Scientist: The target is the tail fiber domain-containing protein from Zooshikella ganghwensis, and the binder is a 66-residue minibinder.
Target sequence: MATIDIKTNVLPLQKSLDKLITINSISYNYDIPMSEEHNALIQSLPVSDQQNCSAKFNKLAQIQSERLGVIAQDVQTVFPELVSNKCGYLQVDYVGLIPIMIEAIKELKQEINDLKTSNLDKAY
Starting binder, our first reference: HESPEEAPRRESREFVQSFRRAVDSVVRPARDQDQEVPEDLVRAAYRAGEDAGRDMLEYGLRKARN

Modelled complex:
Amino acid sequence: MATIDIKTNVLPLQKSLDKLITINSISYNYDIPMSEEHNALIQSLPVSDQQNCSAKFNKLAQIQSERLGVIAQDVQTVFPELVSNKCGYLQVDYVGLIPIMIEAIKELKQEINDLKTSNLDKAY
Amino acid sequence: HESPEEAPRRESREFVQSFRRAVDSVVRPARDQDQEVPEDLVRAAYRAGEDAGRDMLEYGLRKARN
Repeated sequence: MATIDIKTNVLPLQKSLDKLITINSISYNYDIPMSEEHNALIQSLPVSDQQNCSAKFNKLAQIQSERLGVIAQDVQTVFPELVSNKCGYLQVDYVGLIPIMIEAIKELKQEINDLKTSNLDKAY
Repeated sequence: HESPEEAPRRESREFVQSFRRAVDSVVRPARDQDQEVPEDLVRAAYRAGEDAGRDMLEYGLRKARN
């Protein structure tokens, strides 16, 4: 049984390790004001986005514990495709970071293999 | 005092665990923001870290024996 290929313009990731190491990791707490400023922000969005963005803010506002993440501006600098501003703040596609991490580890693996070959050539 | 072969084993183990923690650290905020996290993608990431750790161990043991 055949399947169809639904992907186009498939290109390998490049220099993922060099880019990934520029992104600063942080800890933070959410501080989502449920005030007039928040309501004004929501009402400034396209009507089709208002309900979805409001639901996202309401969910995040319920989270009171410390969270781990990355600085969205650092991600935007090296992976602009992973950052959007749909709800009036920079949002990171964290799932998209996973294939980048996989590629970065493969780049490390290649560097290790290069070291193995170089050491064998120089062995006494 | 650590033997010459214990250092590469410790370093490989620490690398694999550190990378797994790094993968976990992006999975948590993804779920907080209702991003769908494919479990086989996460498993592929863990496997990649384990494979790199194995290469690190092999290299380190080769150096310790020379």
The structures are models, and every effect on binding discussed here comes from a computed interface score, not an experiment. The first design carries V23M, in the binder's helix 1. What does it do?

Colleague: It is predicted to be harmless, with no real change, so the starting binder stays the reference. V23 touches target M101, and M23 does the same. Both side chains are nonpolar, which probably explains why the swap matters so little.

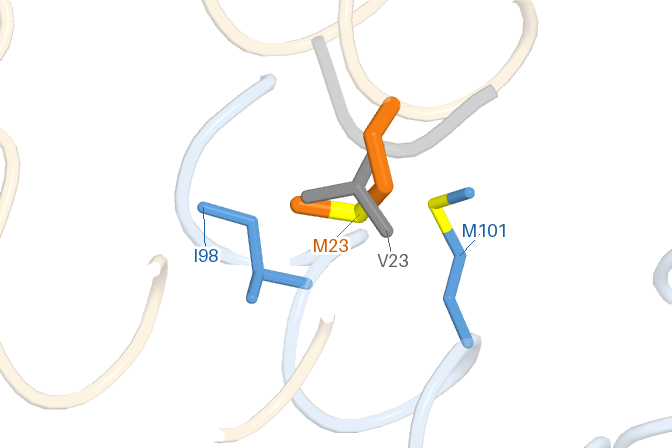
V23M beside target residues I98 and M101, with the old side chain in gray, the new one in orange and the target in blue. Throughout, dashed lines are the polar contacts of just the one model drawn; the text follows the consensus of the predictions, so the two can differ.

Scientist: Next is E36R + E58Q, one mutation in the loop between the helices and one in helix 2.

Colleague: The predicted effect is neutral, and the reference stands. Residue 36 only grazes target V95, as E or as R. At 58, E makes a salt bridge with target K116, while Q keeps a hydrogen bond to it. That remaining polar contact may soften the loss of charge.

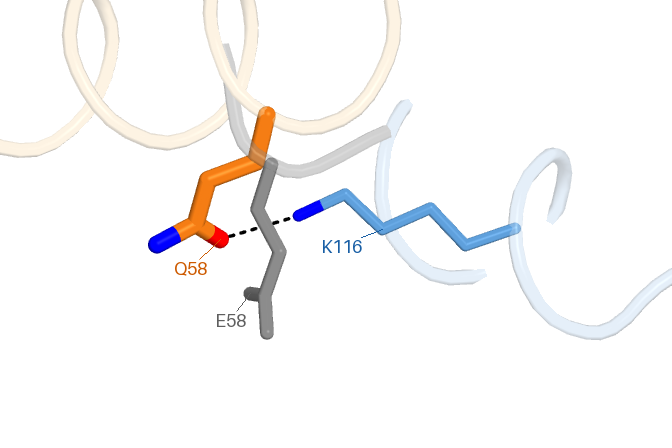
E58Q beside target residue K116.

Scientist: What about L41Y + E58K, both in helix 2?

Colleague: This design is inferior by the score, so it is not carried forward. Y41 still covers target I98 and P99 and adds V95, so contacts at 41 don't account for the drop. K58 loses the salt bridge with target K116, and two positive charges there should repel. That is a likely contributor, but the pair isn't separated.

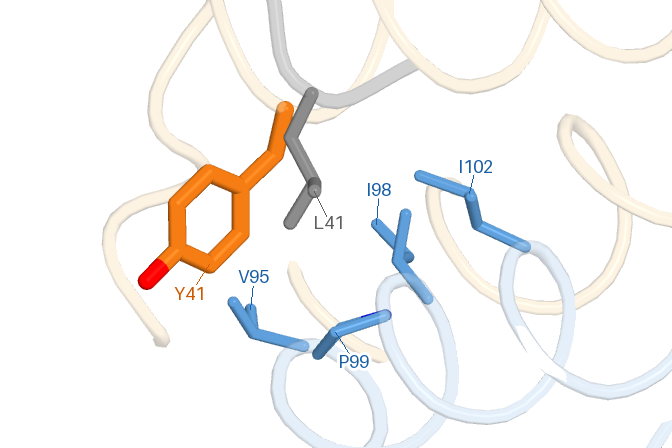
L41Y beside target residues V95, I98, P99 and I102.

Scientist: The next design has F19Y + R28K in helix 1 and Y59W in helix 2.

Colleague: The modelled interface neither improves nor deteriorates, and the reference is unchanged. Y19 gives up its packing against target M101 but hydrogen-bonds to that residue's backbone, and it keeps I105. K28 sits near target R67 with the same unfavorable like charge as R28. W59 still covers K116 but loses L115 and the hydrogen bond to N119. Small gains and losses may simply cancel.

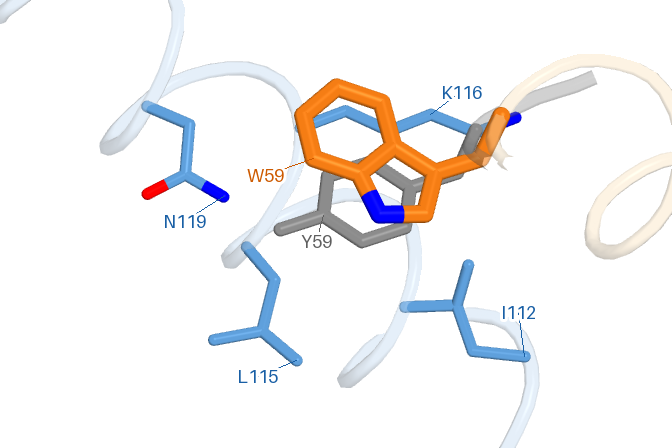
Y59W beside target residues I112, L115, K116 and N119.

Scientist: A30Q is a single mutation in helix 1. How does it fare?

Colleague: It is predicted to destabilize the complex strongly, and the reference stays. A30 lies lightly against target Y94 and V95. The model doesn't place Q30 reliably, so its new contacts can't be read. Q is larger and polar, and perhaps this spot has little room for it.

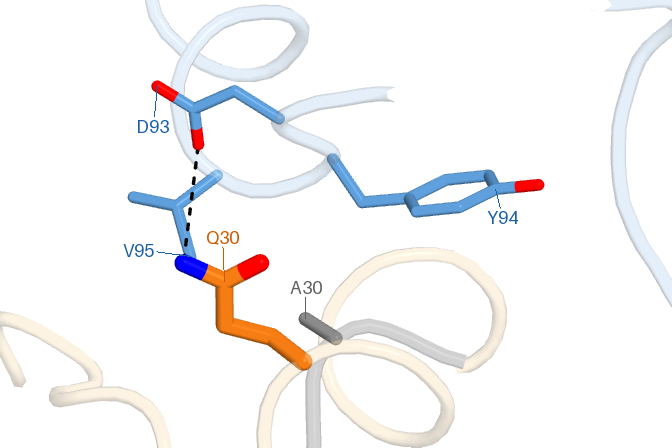
A30Q beside target residues D93, Y94 and V95.

Scientist: Then E36L in the loop, with Y59E + R62Q in helix 2.

Colleague: Harmless again by prediction, and again nothing is carried forward. L36 grazes target V95 just as E36 does. E59 keeps K116 and the hydrogen bond to N119 but loses L115, and Q62 drops a weak contact with K116 and L120. Nearby, binder Q35 trades some hydrogen bonds for others. No single change stands out as the reason for the balance.

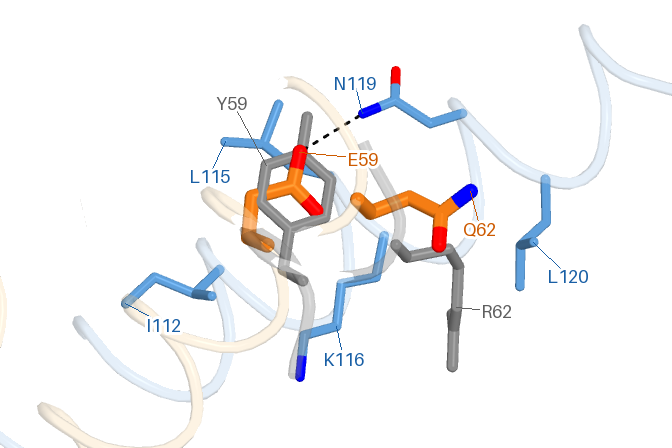
Y59E and R62Q beside target residues I112, L115, K116, N119 and L120.

Scientist: R28E reverses a charge in helix 1. What is the outcome?

Colleague: It is predicted to stabilize the complex, and it becomes the new reference. R28 lies against target R67, positive beside positive. E28 forms a salt bridge with R67 instead, and its side chain also hydrogen-bonds to the backbone of target L68. Replacing repulsion with attraction is the likely reason, and it fits the neutral result for K28, which leaves the like charges in place.

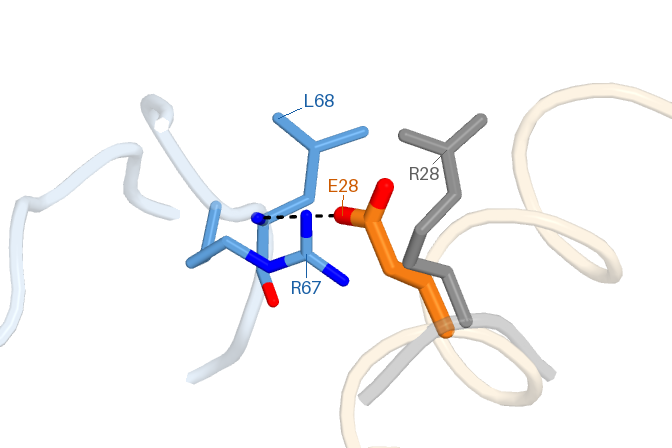
R28E beside target residues R67 and L68.

Scientist: On that E28 reference, consider P29F in helix 1 + G49L in helix 2.

Colleague: The modelled interface deteriorates badly, so E28 alone remains the reference. On paper both residues gain: F29 keeps target L68 and Y94 and adds G69, and L49 now covers I105. Elsewhere, binder F15 loses I105 and S25 loses L68. Those losses look too small to explain so large a drop, and the two mutations can't be told apart.

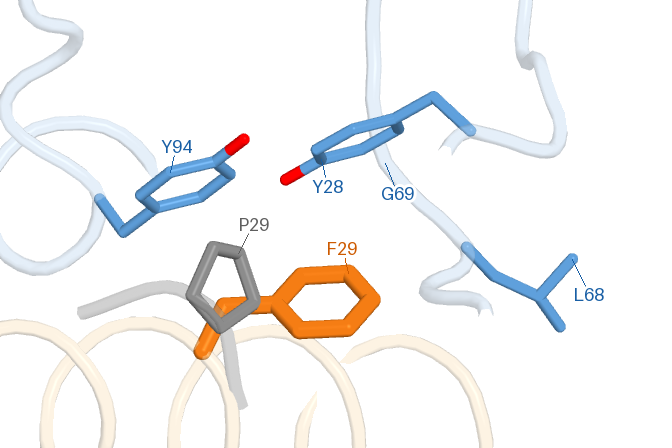
P29F beside target residues Y28, L68, G69 and Y94.

Scientist: F19Y returns, now with E28N + R31K, all in helix 1.

Colleague: The predicted effect is negative, and the reference holds. Y19 behaves as before, swapping packing on target M101 for a hydrogen bond to its backbone. N28 has no lasting contact, so the salt bridge with R67 is gone. K31 loses the hydrogen bond that R31's backbone makes to target K59. Losing the charge at 28 is a plausible cause, though not an isolated one.

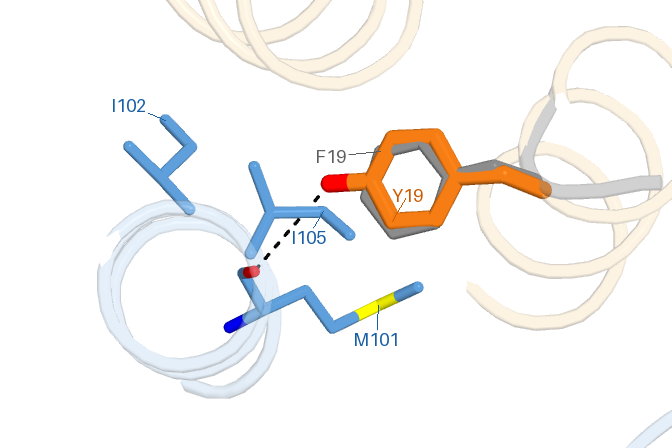
F19Y beside target residues M101, I102 and I105.

Scientist: Now D32N at the end of helix 1 + D34P in the loop.

Colleague: This one is predicted to be very harmful, and it is dropped. D32 forms a salt bridge with target R67 and rests on I63, whereas N32 only brushes R67. D34 forms a salt bridge with target K59, and P34 contacts nothing steadily. Two negative charges facing two positive ones disappear together, which probably hurts, but their shares are unknown.

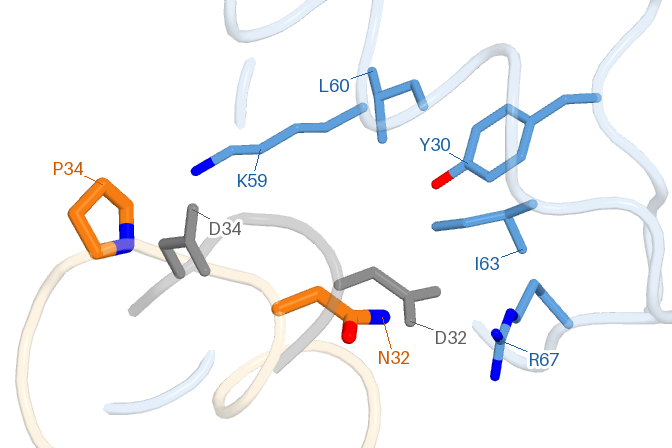
D32N and D34P beside target residues Y30, K59, L60, I63 and R67.

Scientist: The next design combines V26N in helix 1 with D51L + A52L in helix 2.

Colleague: It is superior by the score, and all three mutations enter the reference. N26 stays on target Y94 and exchanges L97 for I98. L51 merely skims K109, as D51 does. L52 reaches I105 and L108 as well as the K109 that A52 already touches. The larger nonpolar side chain at 52 may well help, but the gain belongs to the trio.

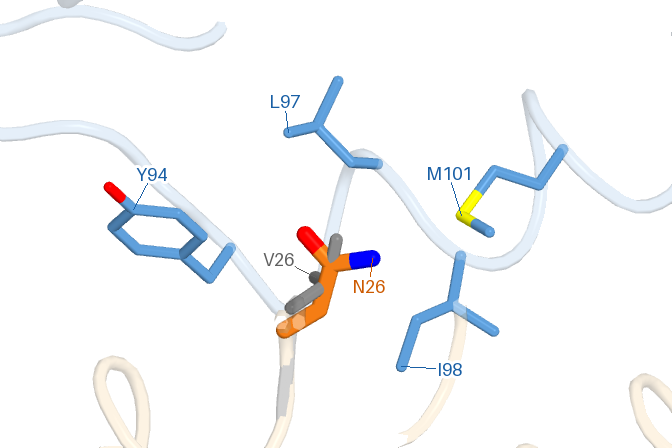
V26N beside target residues Y94, L97, I98 and M101.

Scientist: What happens with A22Y in helix 1, Q35K in the loop and A45I in helix 2?

Colleague: The complex is predicted to be strongly destabilized, and the reference stays. In the reference, Q35's side chain hydrogen-bonds to target D93 and to the backbone of Y94, A45 sits on I102, and A22 lightly meets M101. None of the three new side chains is placed reliably, so the contacts can't say which one does the damage. Added bulk at two alanines is one possible reason.

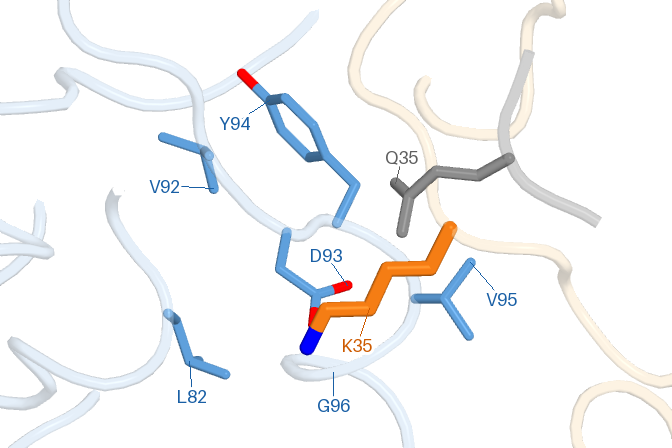
Q35K, laid onto the earlier design's pose, beside target residues L82, V92, D93, Y94, V95 and G96.

Scientist: D32Q tests position 32 alone.

Colleague: It is predicted to be severely harmful, so D32 stays. D32 hydrogen-bonds to target Y30 and forms a salt bridge with R67. Q32 keeps I63 and gains a hydrogen bond from its own backbone to K59, but both of those side-chain interactions vanish. Q has no charge to offer R67, which is the likeliest reason.

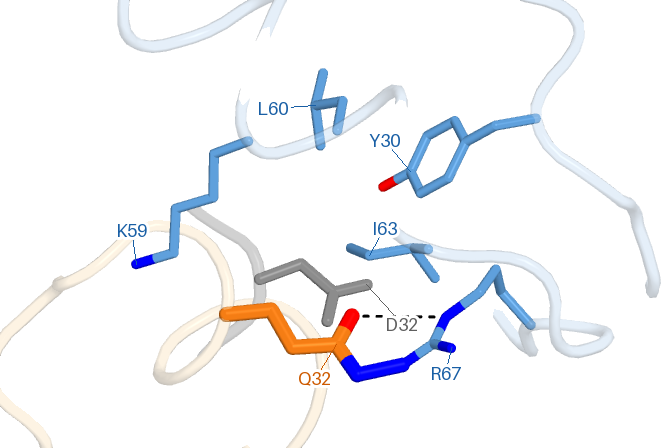
D32Q beside target residues Y30, K59, L60, I63 and R67.

Scientist: And Q35H in the loop + G49R in helix 2?

Colleague: The score falls a long way, and the reference is kept. Q35 gives up its place beside target D93, Y94 and V95, and G49 its light contact with I105. Neither H35 nor R49 is modelled with confidence, so the contacts leave the cause open.

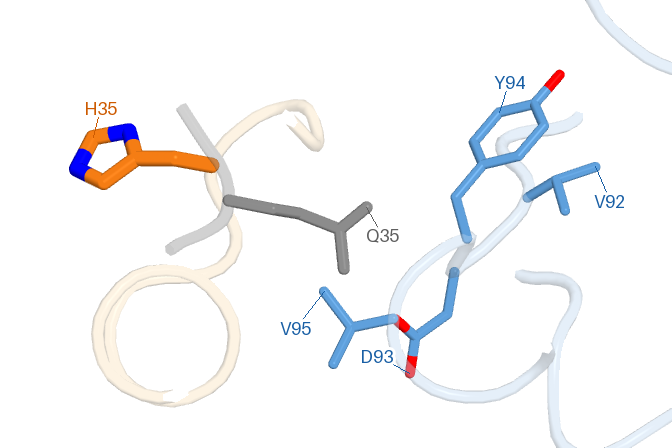
Q35H beside target residues V92, D93, Y94 and V95.

Scientist: Next, N26I in helix 1, D34G in the loop and A44S in helix 2.

Colleague: The modelled interface deteriorates, and none of the three is adopted. I26 touches target Y94, L97 and M101, so it doesn't lack contacts. S44 meets I102 as faintly as A44 does. G34 has no side chain to hold the salt bridge with K59, and that lost charge pair is a reasonable suspect, though the mutations come together.

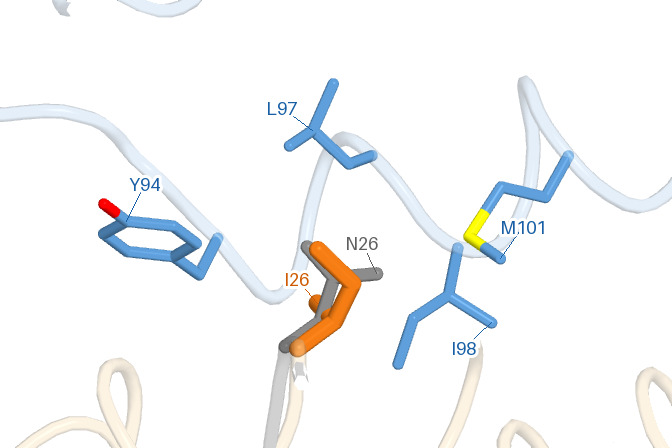
N26I beside target residues Y94, L97, I98 and M101.

Scientist: Y59E now comes by itself, in helix 2.

Colleague: Here it is predicted to be harmful, and Y59 remains. Y59 covers target I112, L115 and K116. E59 forms a salt bridge with K116 but abandons the other two. The lost nonpolar contact seems to outweigh the new charge pair. In the earlier, neutral design, E59 came with other mutations and on a different reference.

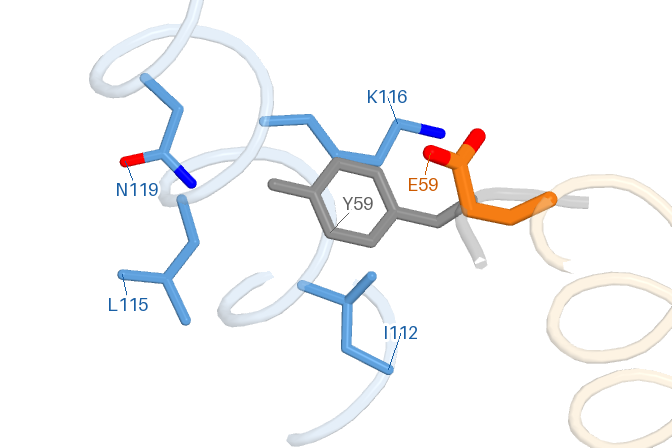
Y59E beside target residues I112, L115, K116 and N119.

Scientist: And P29A + Q33L, both in helix 1?

Colleague: The predicted effect is positive, and the pair joins the reference. A29 still touches target Y94. Q33 hydrogen-bonds to the backbone of V92, while L33 gives that up to cover L60, Q91 and Y94. The nonpolar contact gained at 33 is a likely benefit, but P29A isn't tested separately.

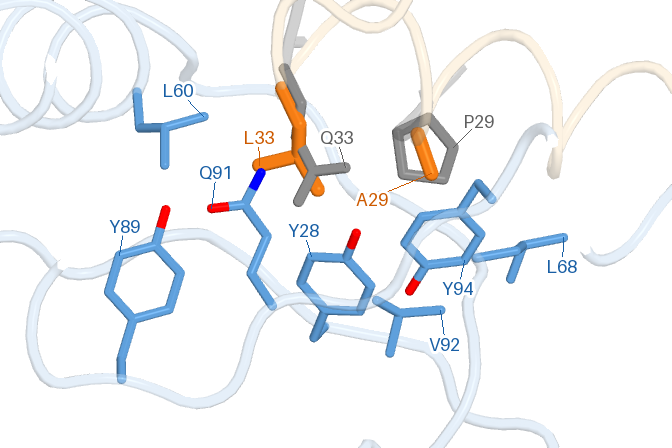
Q33L and P29A beside target residues Y28, L60, L68, Y89, Q91, V92 and Y94.

Scientist: Which design is best overall?

Colleague: This last one. It carries V26N, R28E, P29A, Q33L, D51L and A52L, and it is predicted to be far better than the starting binder. Whether it really binds is unknown.
Final binder: HESPEEAPRRESREFVQSFRRAVDSNVEAARDLDQEVPEDLVRAAYRAGELLGRDMLEYGLRKARN

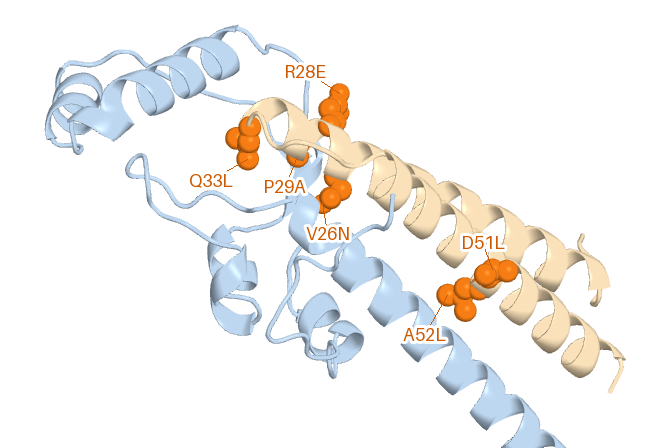
The whole final complex, with the target in pale blue, the binder in pale orange and the side chains that differ from the start as orange spheres.

Scientist: So what does this target want from a binder?

Colleague: The predictions favor negative charge opposite its positive patch. E28 and D32 both pair with target R67, and the single mutations R28E and D32Q give the clearest evidence. D34 pairs with K59, and both designs that lose it score worse, always alongside other mutations. E58 pairs with K116; Q is tolerated there in one design, while K appears in a worse one.

Along the target's long helix, the binder's helix 2 should offer nonpolar side chains: L41 on I98 and P99, L52 on I105 and L108, and Y59 on I112 and L115. F19 adds to this from helix 1, though Y19 is tolerated in one combination. L33 covers L60 and Y94, with its benefit shared with P29A.

Q35 is best left alone, since both designs that change it score far worse, though never by that mutation alone. Keep A30 small. Be wary of bulk at 22, 29, 45 and 49, where the evidence comes only from combinations. Position 23 accepts V or M, and position 36 seems to matter little.